Interviewer: A small alanine, lying among charged residues on a helix, marks this site on the target, a probable nicotinate-nucleotide adenylyltransferase.

The target sequence: MCAAEARPARVAMLGGTFDPVHMGHLRSAVELREALELDRVHMVPARVPPHRATPGVSAERRAALLALGIGDTPGLAVDDREIARDGPSYSADTLASLREELGPQARLVMALGHDAYLNLAEWHEPQRLFDLAHIVVIDRPDHDRPLAPALQELVAGREVSDVETLMQAPAGSLLALRLPTRMAISATSIRERLRRGDSIRYLVPEAVERDLLARGLYA

The starting minibinder: SREERVNALIRDFFRLRKALEQGDTERARALLASQLERIRGLDQEDIVVPAIRDYLERAREALQ

Modelled complex:
Amino acid sequence: MCAAEARPARVAMLGGTFDPVHMGHLRSAVELREALELDRVHMVPARVPPHRATPGVSAERRAALLALGIGDTPGLAVDDREIARDGPSYSADTLASLREELGPQARLVMALGHDAYLNLAEWHEPQRLFDLAHIVVIDRPDHDRPLAPALQELVAGREVSDVETLMQAPAGSLLALRLPTRMAISATSIRERLRRGDSIRYLVPEAVERDLLARGLYA
Amino acid sequence: SREERVNALIRDFFRLRKALEQGDTERARALLASQLERIRGLDQEDIVVPAIRDYLERAREALQ
Repeated sequence: MCAAEARPARVAMLGGTFDPVHMGHLRSAVELREALELDRVHMVPARVPPHRATPGVSAERRAALLALGIGDTPGLAVDDREIARDGPSYSADTLASLREELGPQARLVMALGHDAYLNLAEWHEPQRLFDLAHIVVIDRPDHDRPLAPALQELVAGREVSDVETLMQAPAGSLLALRLPTRMAISATSIRERLRRGDSIRYLVPEAVERDLLARGLYA
Repeated sequence: SREERVNALIRDFFRLRKALEQGDTERARALLASQLERIRGLDQEDIVVPAIRDYLERAREALQ
């Protein structure tokens, strides 16, 4: 096998608030890279979390914790493009900037969970998402209820059944992907545990745990 | 404030990583010099700051 024969790059975007990052995020990123045979997974923290009555953890700190969590894991990287500017970012704009950097032949994937997928037609410029990238839906249930009409129309004719077919084009397709590991870990639960003084051991990487505890973040 | 200084350091850390990835050595050298000044006097107890400091030392060696 010769990667130097100019196989187009294979890159995924995995967006989120990472408030904070946890093992569910990191395990999913590793398995996504393996399943799609990606060169890189860009983990893209959002700048603007929902408004809160108490001070939140800054976008910069959340990105730094994400970098600590990734450590030296091959193929995973923090991509700070959304936090490098003020205000919220639309996924279509983030994908457009990634596409510009990668060029027209790279295989660019936006990975998202089933619940986010059900609302995809209501995102900003949903057709443009497919002009820029493939969409991979993680852990779609075997027995889906009927999709909303707008979503059915958006994805009509786009679904492919395997990674090989997905990667034959730079963008435009939809793939359902089931990852081997499921973790019932949420950032909300972690923040609640920190407020109560409960242990978060094994829910986040050790370096992330140390920083959260030492700085009293989310407490 | 101290947290604002750490946030600025974090932002520039990602800019430096990107400059190095892109081979933009002139920008990387400028960012490195600026960050070496900013990191002086920052709290060693903040695990993020020592991690950035270690990265800056490796970047200095790579740019020589």

Designer: Every structure and binding effect here comes from computation, with nothing measured. Mutated residues are the binder's, and the partners they touch are the target's.

Interviewer: What about lysine in place of Arg11 and threonine in place of Ile47?

Designer: Arg11 forms a salt bridge with Glu60, and Ile47 rests against Arg210 and Asp211. The variant comes out behind in the prediction. Lysine keeps the bridge, while threonine gains a backbone hydrogen bond with Asp211 but leaves Arg210, so lost packing may be the cost.

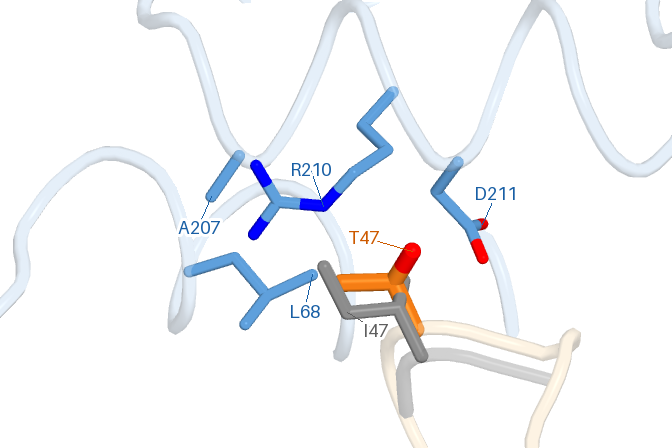
Threonine (orange) in place of Ile47 (gray), with target residues including Arg210 and Asp211 in blue. Dashes in these pictures mark polar contacts in a single prediction; the description keeps to bonds found in a majority of the models.

Interviewer: Tyrosine in place of Phe14, with arginine in place of Ile47?

Designer: Phe14 lies against Ala63, Val78 and Asp80, and Ile47 against Arg210 and Asp211. This comes out far behind, with no reliable placement. Crowding at 14 or repulsion from target Arg210 could contribute.

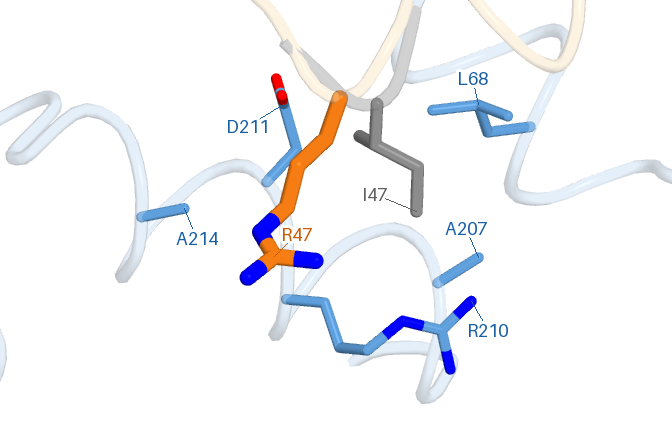
Arginine in place of Ile47, overlaid near target Arg210 and Asp211.

Interviewer: Arginine in place of Glu3, tyrosine in place of Ile10, methionine in place of Lys18 and lysine in place of Glu21?

Designer: Glu3 pairs with Arg61 and Arg215, Lys18 with Glu101, and Glu21 with Arg40; Ile10 touches Glu60 and Ala64. The prediction puts this far behind. Its binding mode is uncertain, but reversing charges that face arginines probably hurts.

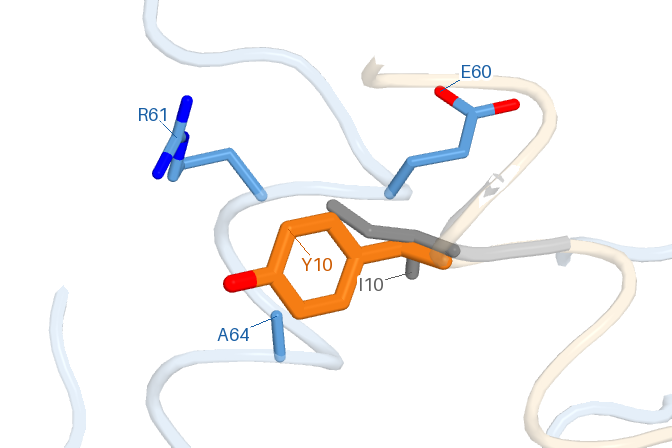
Tyrosine in place of Ile10, overlaid near target Glu60 and Ala64.

Interviewer: Lysine in place of Val48?

Designer: Valine, on the third helix, sits against Ala64. Lysine falls far behind and cannot be placed confidently, suggesting that a long, charged side chain suits this nonpolar spot poorly.

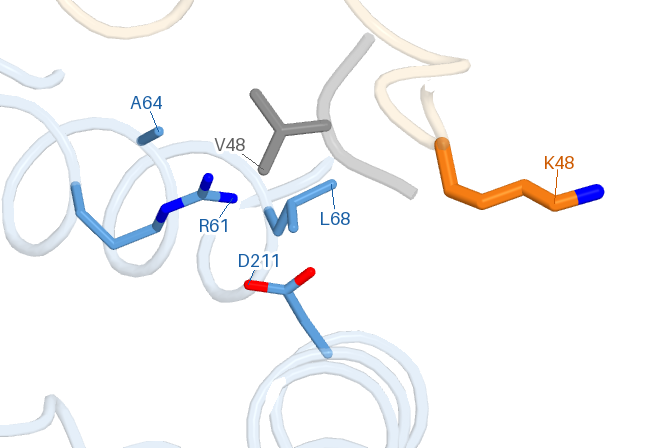
Lysine in place of Val48, overlaid near target Arg61 and Ala64.

Interviewer: Glutamine in place of Asp46 and valine in place of Ile47?

Designer: Asp46, in a loop, bridges Arg61 and Arg215 but lies near the negative Asp211; Ile47 meets Arg210 and Asp211. The pair comes out ahead and becomes the running best. Glutamine touches Ala214, valine keeps isoleucine's partners, and binder Glu45 picks up Arg215. Relieved repulsion may help, though neither mutation is isolated.

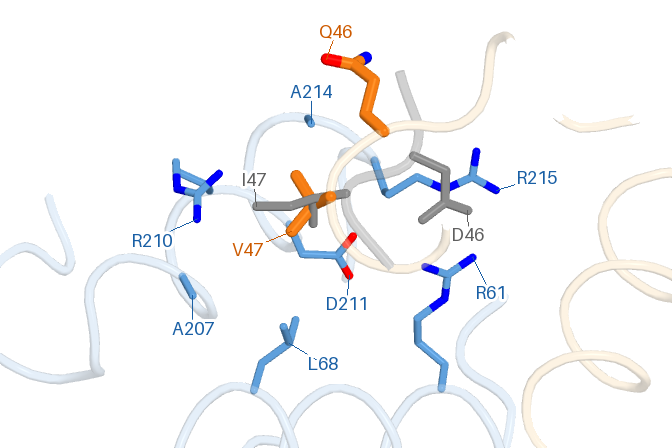
Glutamine in place of Asp46 and valine in place of Ile47, near target Arg210, Asp211 and Ala214.

Interviewer: Threonine in place of Ile10, leucine in place of Phe14?

Designer: Ile10 covers Glu60 and Ala64, and Phe14 now also reaches Ala67. The variant lands far behind, without a dependable pose. Smaller side chains plausibly leave this patch underfilled.

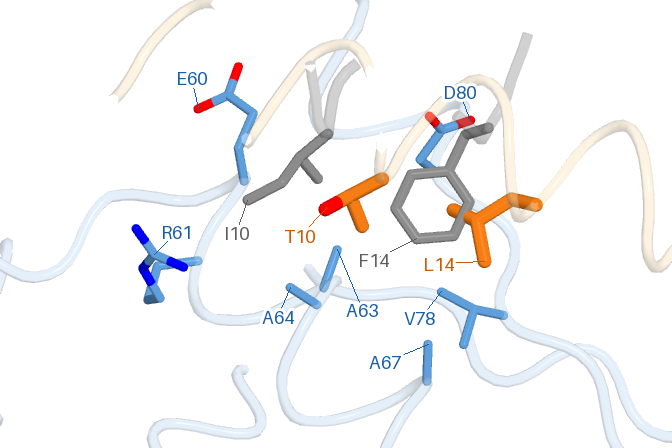
Threonine in place of Ile10 and leucine in place of Phe14, near target Ala64 and Val78.

Interviewer: Leucine in place of both Asn7 and Ile10, lysine in place of Arg11 and alanine in place of Val48?

Designer: Asn7 hydrogen-bonds to Ser58, and the four together cover Glu60 and Ala64. These come out far behind. No trustworthy complex emerges; losing that bond and trimming valine might both matter.

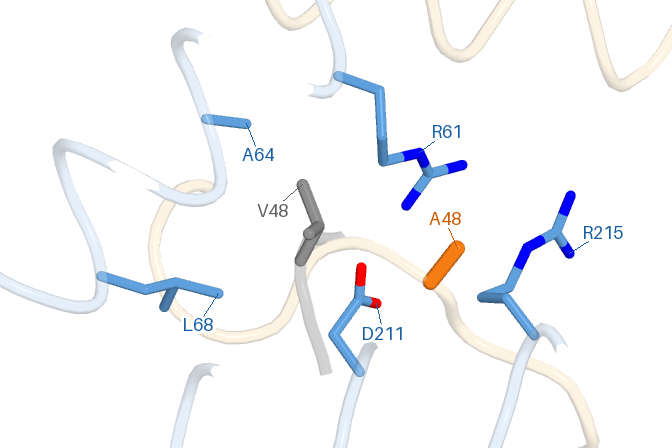
Alanine in place of Val48, overlaid near target Ala64 and Leu68.

Interviewer: Arginine in place of Asn7, tryptophan in place of Glu45, tyrosine in place of Val47 and phenylalanine in place of Val48?

Designer: Asn7 holds Ser58, Glu45 pairs with Arg215, and the valines meet Arg210, Asp211 and Ala64. The prediction leaves this far behind, its docking unresolved. So much added bulk may keep the helices apart.

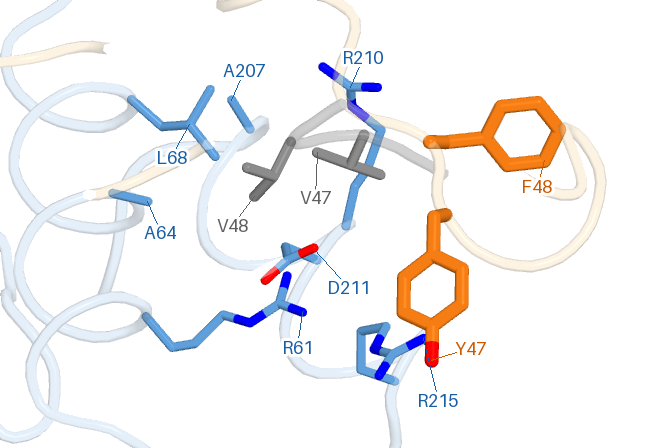
Tyrosine in place of Val47 and phenylalanine in place of Val48, overlaid near target Ala64 and Asp211.

Interviewer: Glycine in place of Ala51?

Designer: Alanine only grazes Leu68. Glycine comes out far behind. It still brushes Leu68, but the binder shifts, losing bridges to target Glu101 and Arg215 and packing against Arg210. Glycine may loosen the third helix in this particular sequence.

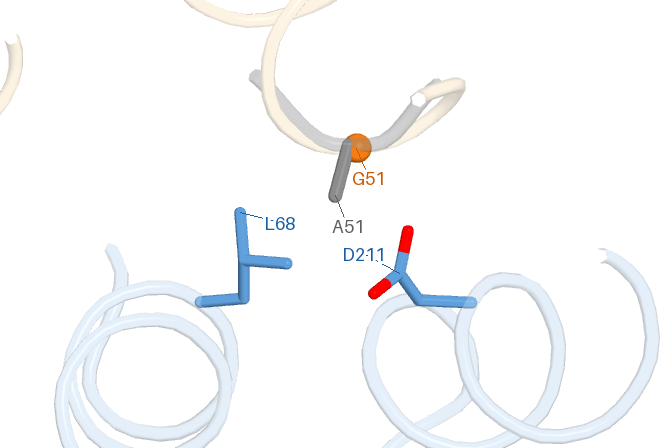
Glycine in place of Ala51, overlaid near target Leu68 and Asp211.

Interviewer: Tyrosine in place of Ile10, lysine in place of Gln46?

Designer: Ile10 contacts Glu60 and Ala64, and Gln46 contacts Ala214. This ends up far behind. Tyrosine meets Arg61 and Ala64 and hydrogen-bonds to Asp211, while lysine finds no lasting partner. The binder moves and loses its bridges to Glu60 and Glu101, perhaps to accommodate the ring.

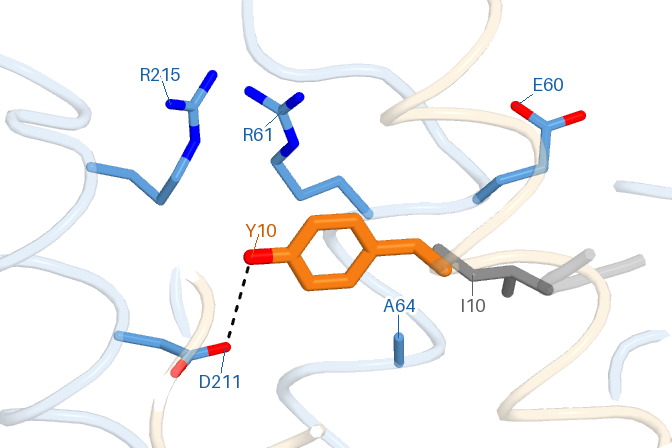
Tyrosine in place of Ile10, near target Arg61, Ala64 and Asp211.

Interviewer: Aspartate in place of Gln46, glycine in place of Ala51?

Designer: Gln46 leans on Ala214, and Ala51 skims Leu68. The combination is far behind, with no convincing fit. Renewed repulsion from target Asp211 may compound a looser helix.

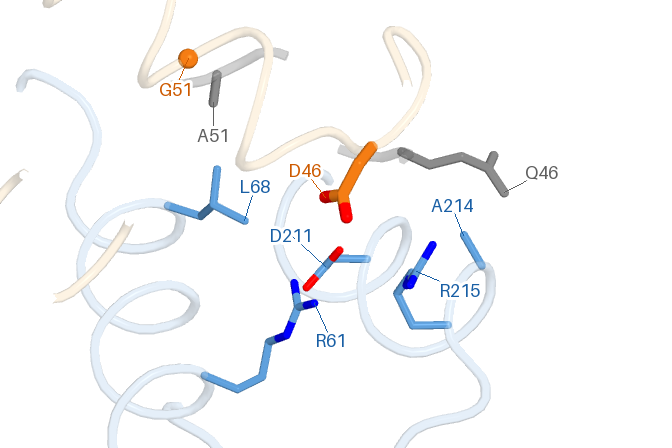
Aspartate in place of Gln46 and glycine in place of Ala51, near target Leu68 and Asp211.

Interviewer: Glutamine in place of both Glu3 and Lys18, tyrosine in place of Ile10 and tryptophan in place of Val47?

Designer: Glu3 currently lacks a steady partner, Lys18 bridges Glu101, Ile10 meets Glu60 and Ala64, and Val47 meets Arg210 and Asp211. The variant comes out far behind. Its placement is unreliable, possibly because two large rings crowd the interface.

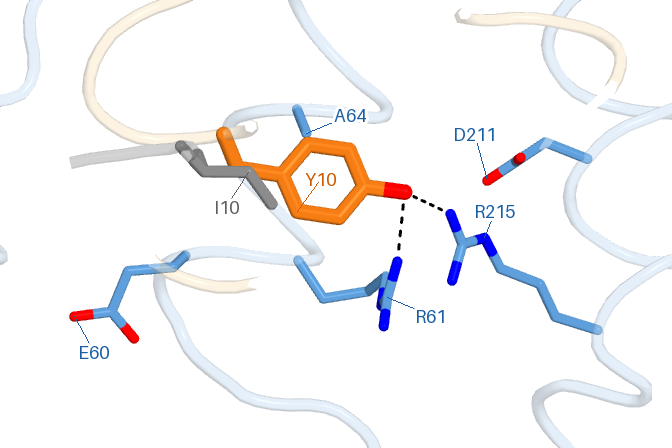
Tyrosine in place of Ile10, near target Glu60, Arg61 and Ala64.

Interviewer: Tryptophan in place of Phe13?

Designer: Phe13, on the first helix, makes no consistent target contact. Tryptophan comes out ahead in the prediction and joins the running best. It lies across Ala64 and Ala67, and binder Phe14 gains Ala64. The short alanines probably leave a shallow nonpolar surface that the larger ring can reach.

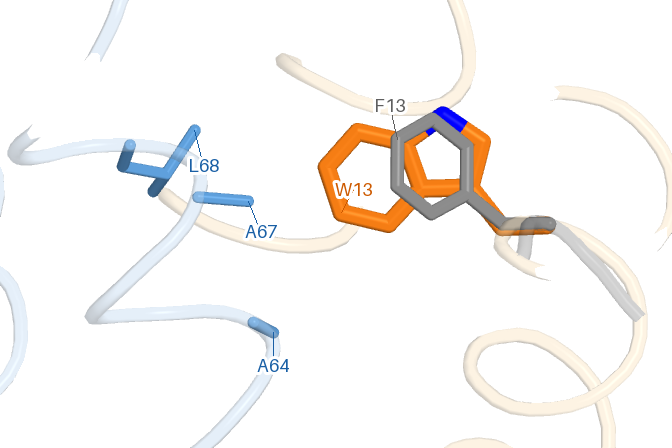
Tryptophan in place of Phe13, near target Ala64, Ala67 and Leu68.

Interviewer: Asparagine in place of both Glu3 and Ile10, tryptophan in place of Phe14 and aspartate in place of Val48?

Designer: Glu3 again bridges Arg61 and Arg215; Ile10 and Phe14 press on the Ala64 patch, which Val48 lightly touches. This drops far behind, lacking a credible pose. Polar groups likely shed water there for little return.

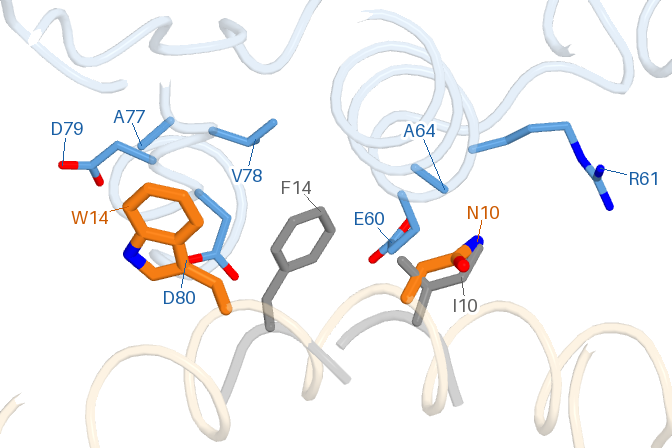
Tryptophan in place of Phe14 and asparagine in place of Ile10, overlaid near target Ala64 and Val78.

Interviewer: Glutamine in place of Asn7, threonine in place of Val48?

Designer: Asn7 bonds to Ser58, and Val48 skirts Ala64, Leu65 and their neighbors. Though conservative, the mutations come out far behind, with the complex uncertain. Glutamine may overreach, and threonine brings a hydroxyl to a largely nonpolar spot.

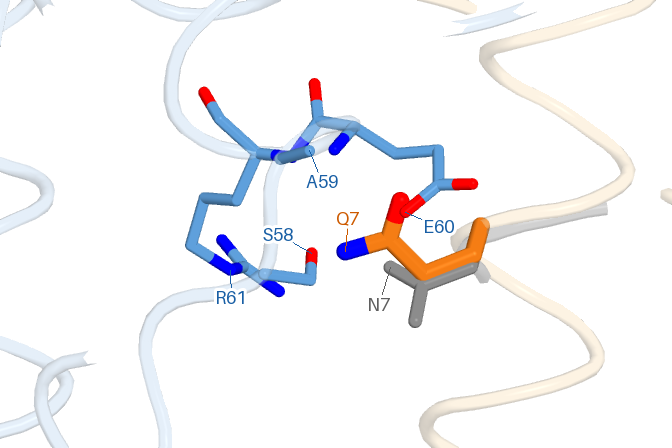
Glutamine in place of Asn7, overlaid near target Ser58 and Glu60.

Interviewer: Aspartate in place of Asn7, glutamine in place of both Arg38 and Pro50, and glycine in place of Ala51?

Designer: Asn7 meets Ser58 and Glu60, Ala51 now rests on Leu68, and the others have no stable partners. The prediction puts this ahead, and all four enter the running best. Aspartate keeps the Ser58 bond despite Glu60's like charge. Gln38 stays unengaged, Gln50 grazes Arg210, and Gly51 grazes Leu68. Binder Gln46 gains a hydrogen bond to Arg61, Val47 reaches Ala207 and Val48 reaches Leu65, while Glu45 loses Arg215. Removing proline may let the helix reseat and tolerate glycine, but no single mutation can take the credit.

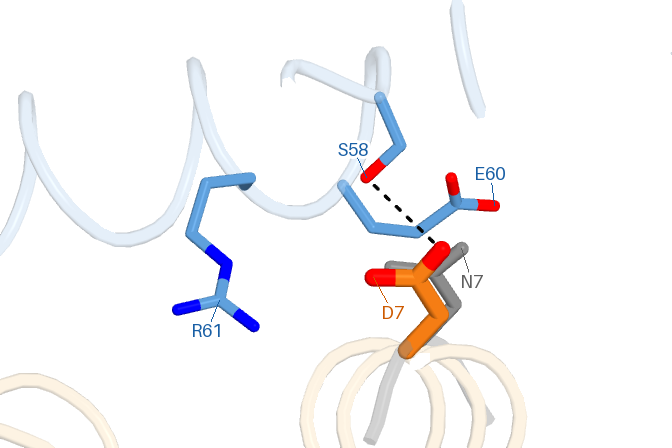
Aspartate in place of Asn7, near target Ser58, Glu60 and Arg61.

Interviewer: Alanine in place of Glu26, aspartate in place of Gln46, isoleucine in place of Val47 and proline in place of Gln50?

Designer: Glu26 has no regular partner, Gln46 bonds to Arg61, Val47 touches Ala207, Arg210 and Asp211, and Gln50 brushes Arg210. The variant comes out far behind. Alanine stays unengaged, aspartate and proline make only glancing contact, and isoleucine moves to Arg61 and Leu217. Binder Asp7 gains a bridge to Arg61, but Glu3 loses both of its own. Restoring three starting residues may unseat this region.

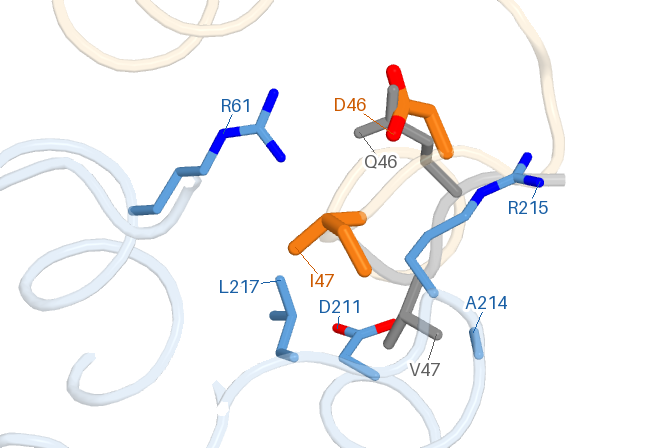
Isoleucine in place of Val47 and aspartate in place of Gln46, overlaid near target Arg61, Arg215 and Leu217.

Interviewer: Which design is best overall?

Designer: The one carrying Asp7, Trp13, Gln38, Gln46, Val47, Gln50 and Gly51. It comes out far ahead of the start, with a confidently predicted interface.

Its sequence: SREERVDALIRDWFRLRKALEQGDTERARALLASQLEQIRGLDQEQVVVQGIRDYLERAREALQ

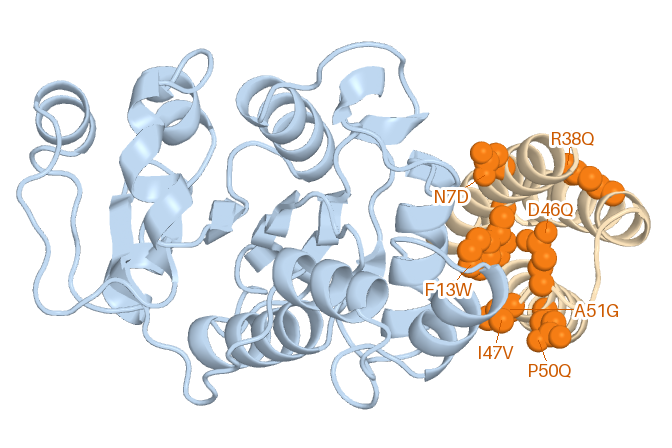
The final complex, target pale blue and binder pale orange, with mutated side chains as orange spheres.

Interviewer: What does this target want from a binder?

Designer: The predictions favor nonpolar cover around target Ala64: isoleucine at binder position 10, tryptophan at 13, phenylalanine at 14 and valine at 48, with another compact valine at 47 against the neighboring helix. Around the rim, they favor Glu3 facing target Arg61 and Arg215, Arg11 facing Glu60, a short hydrogen-bonding side chain at 7 for Ser58, and neutral glutamine at 46. They disfavor lysine at 48 and, judging from combined mutations, bulky rings at 10 or 47, aspartate at 46 and polar groups on the central patch. Glycine at 51 appears to depend on the sequence around it.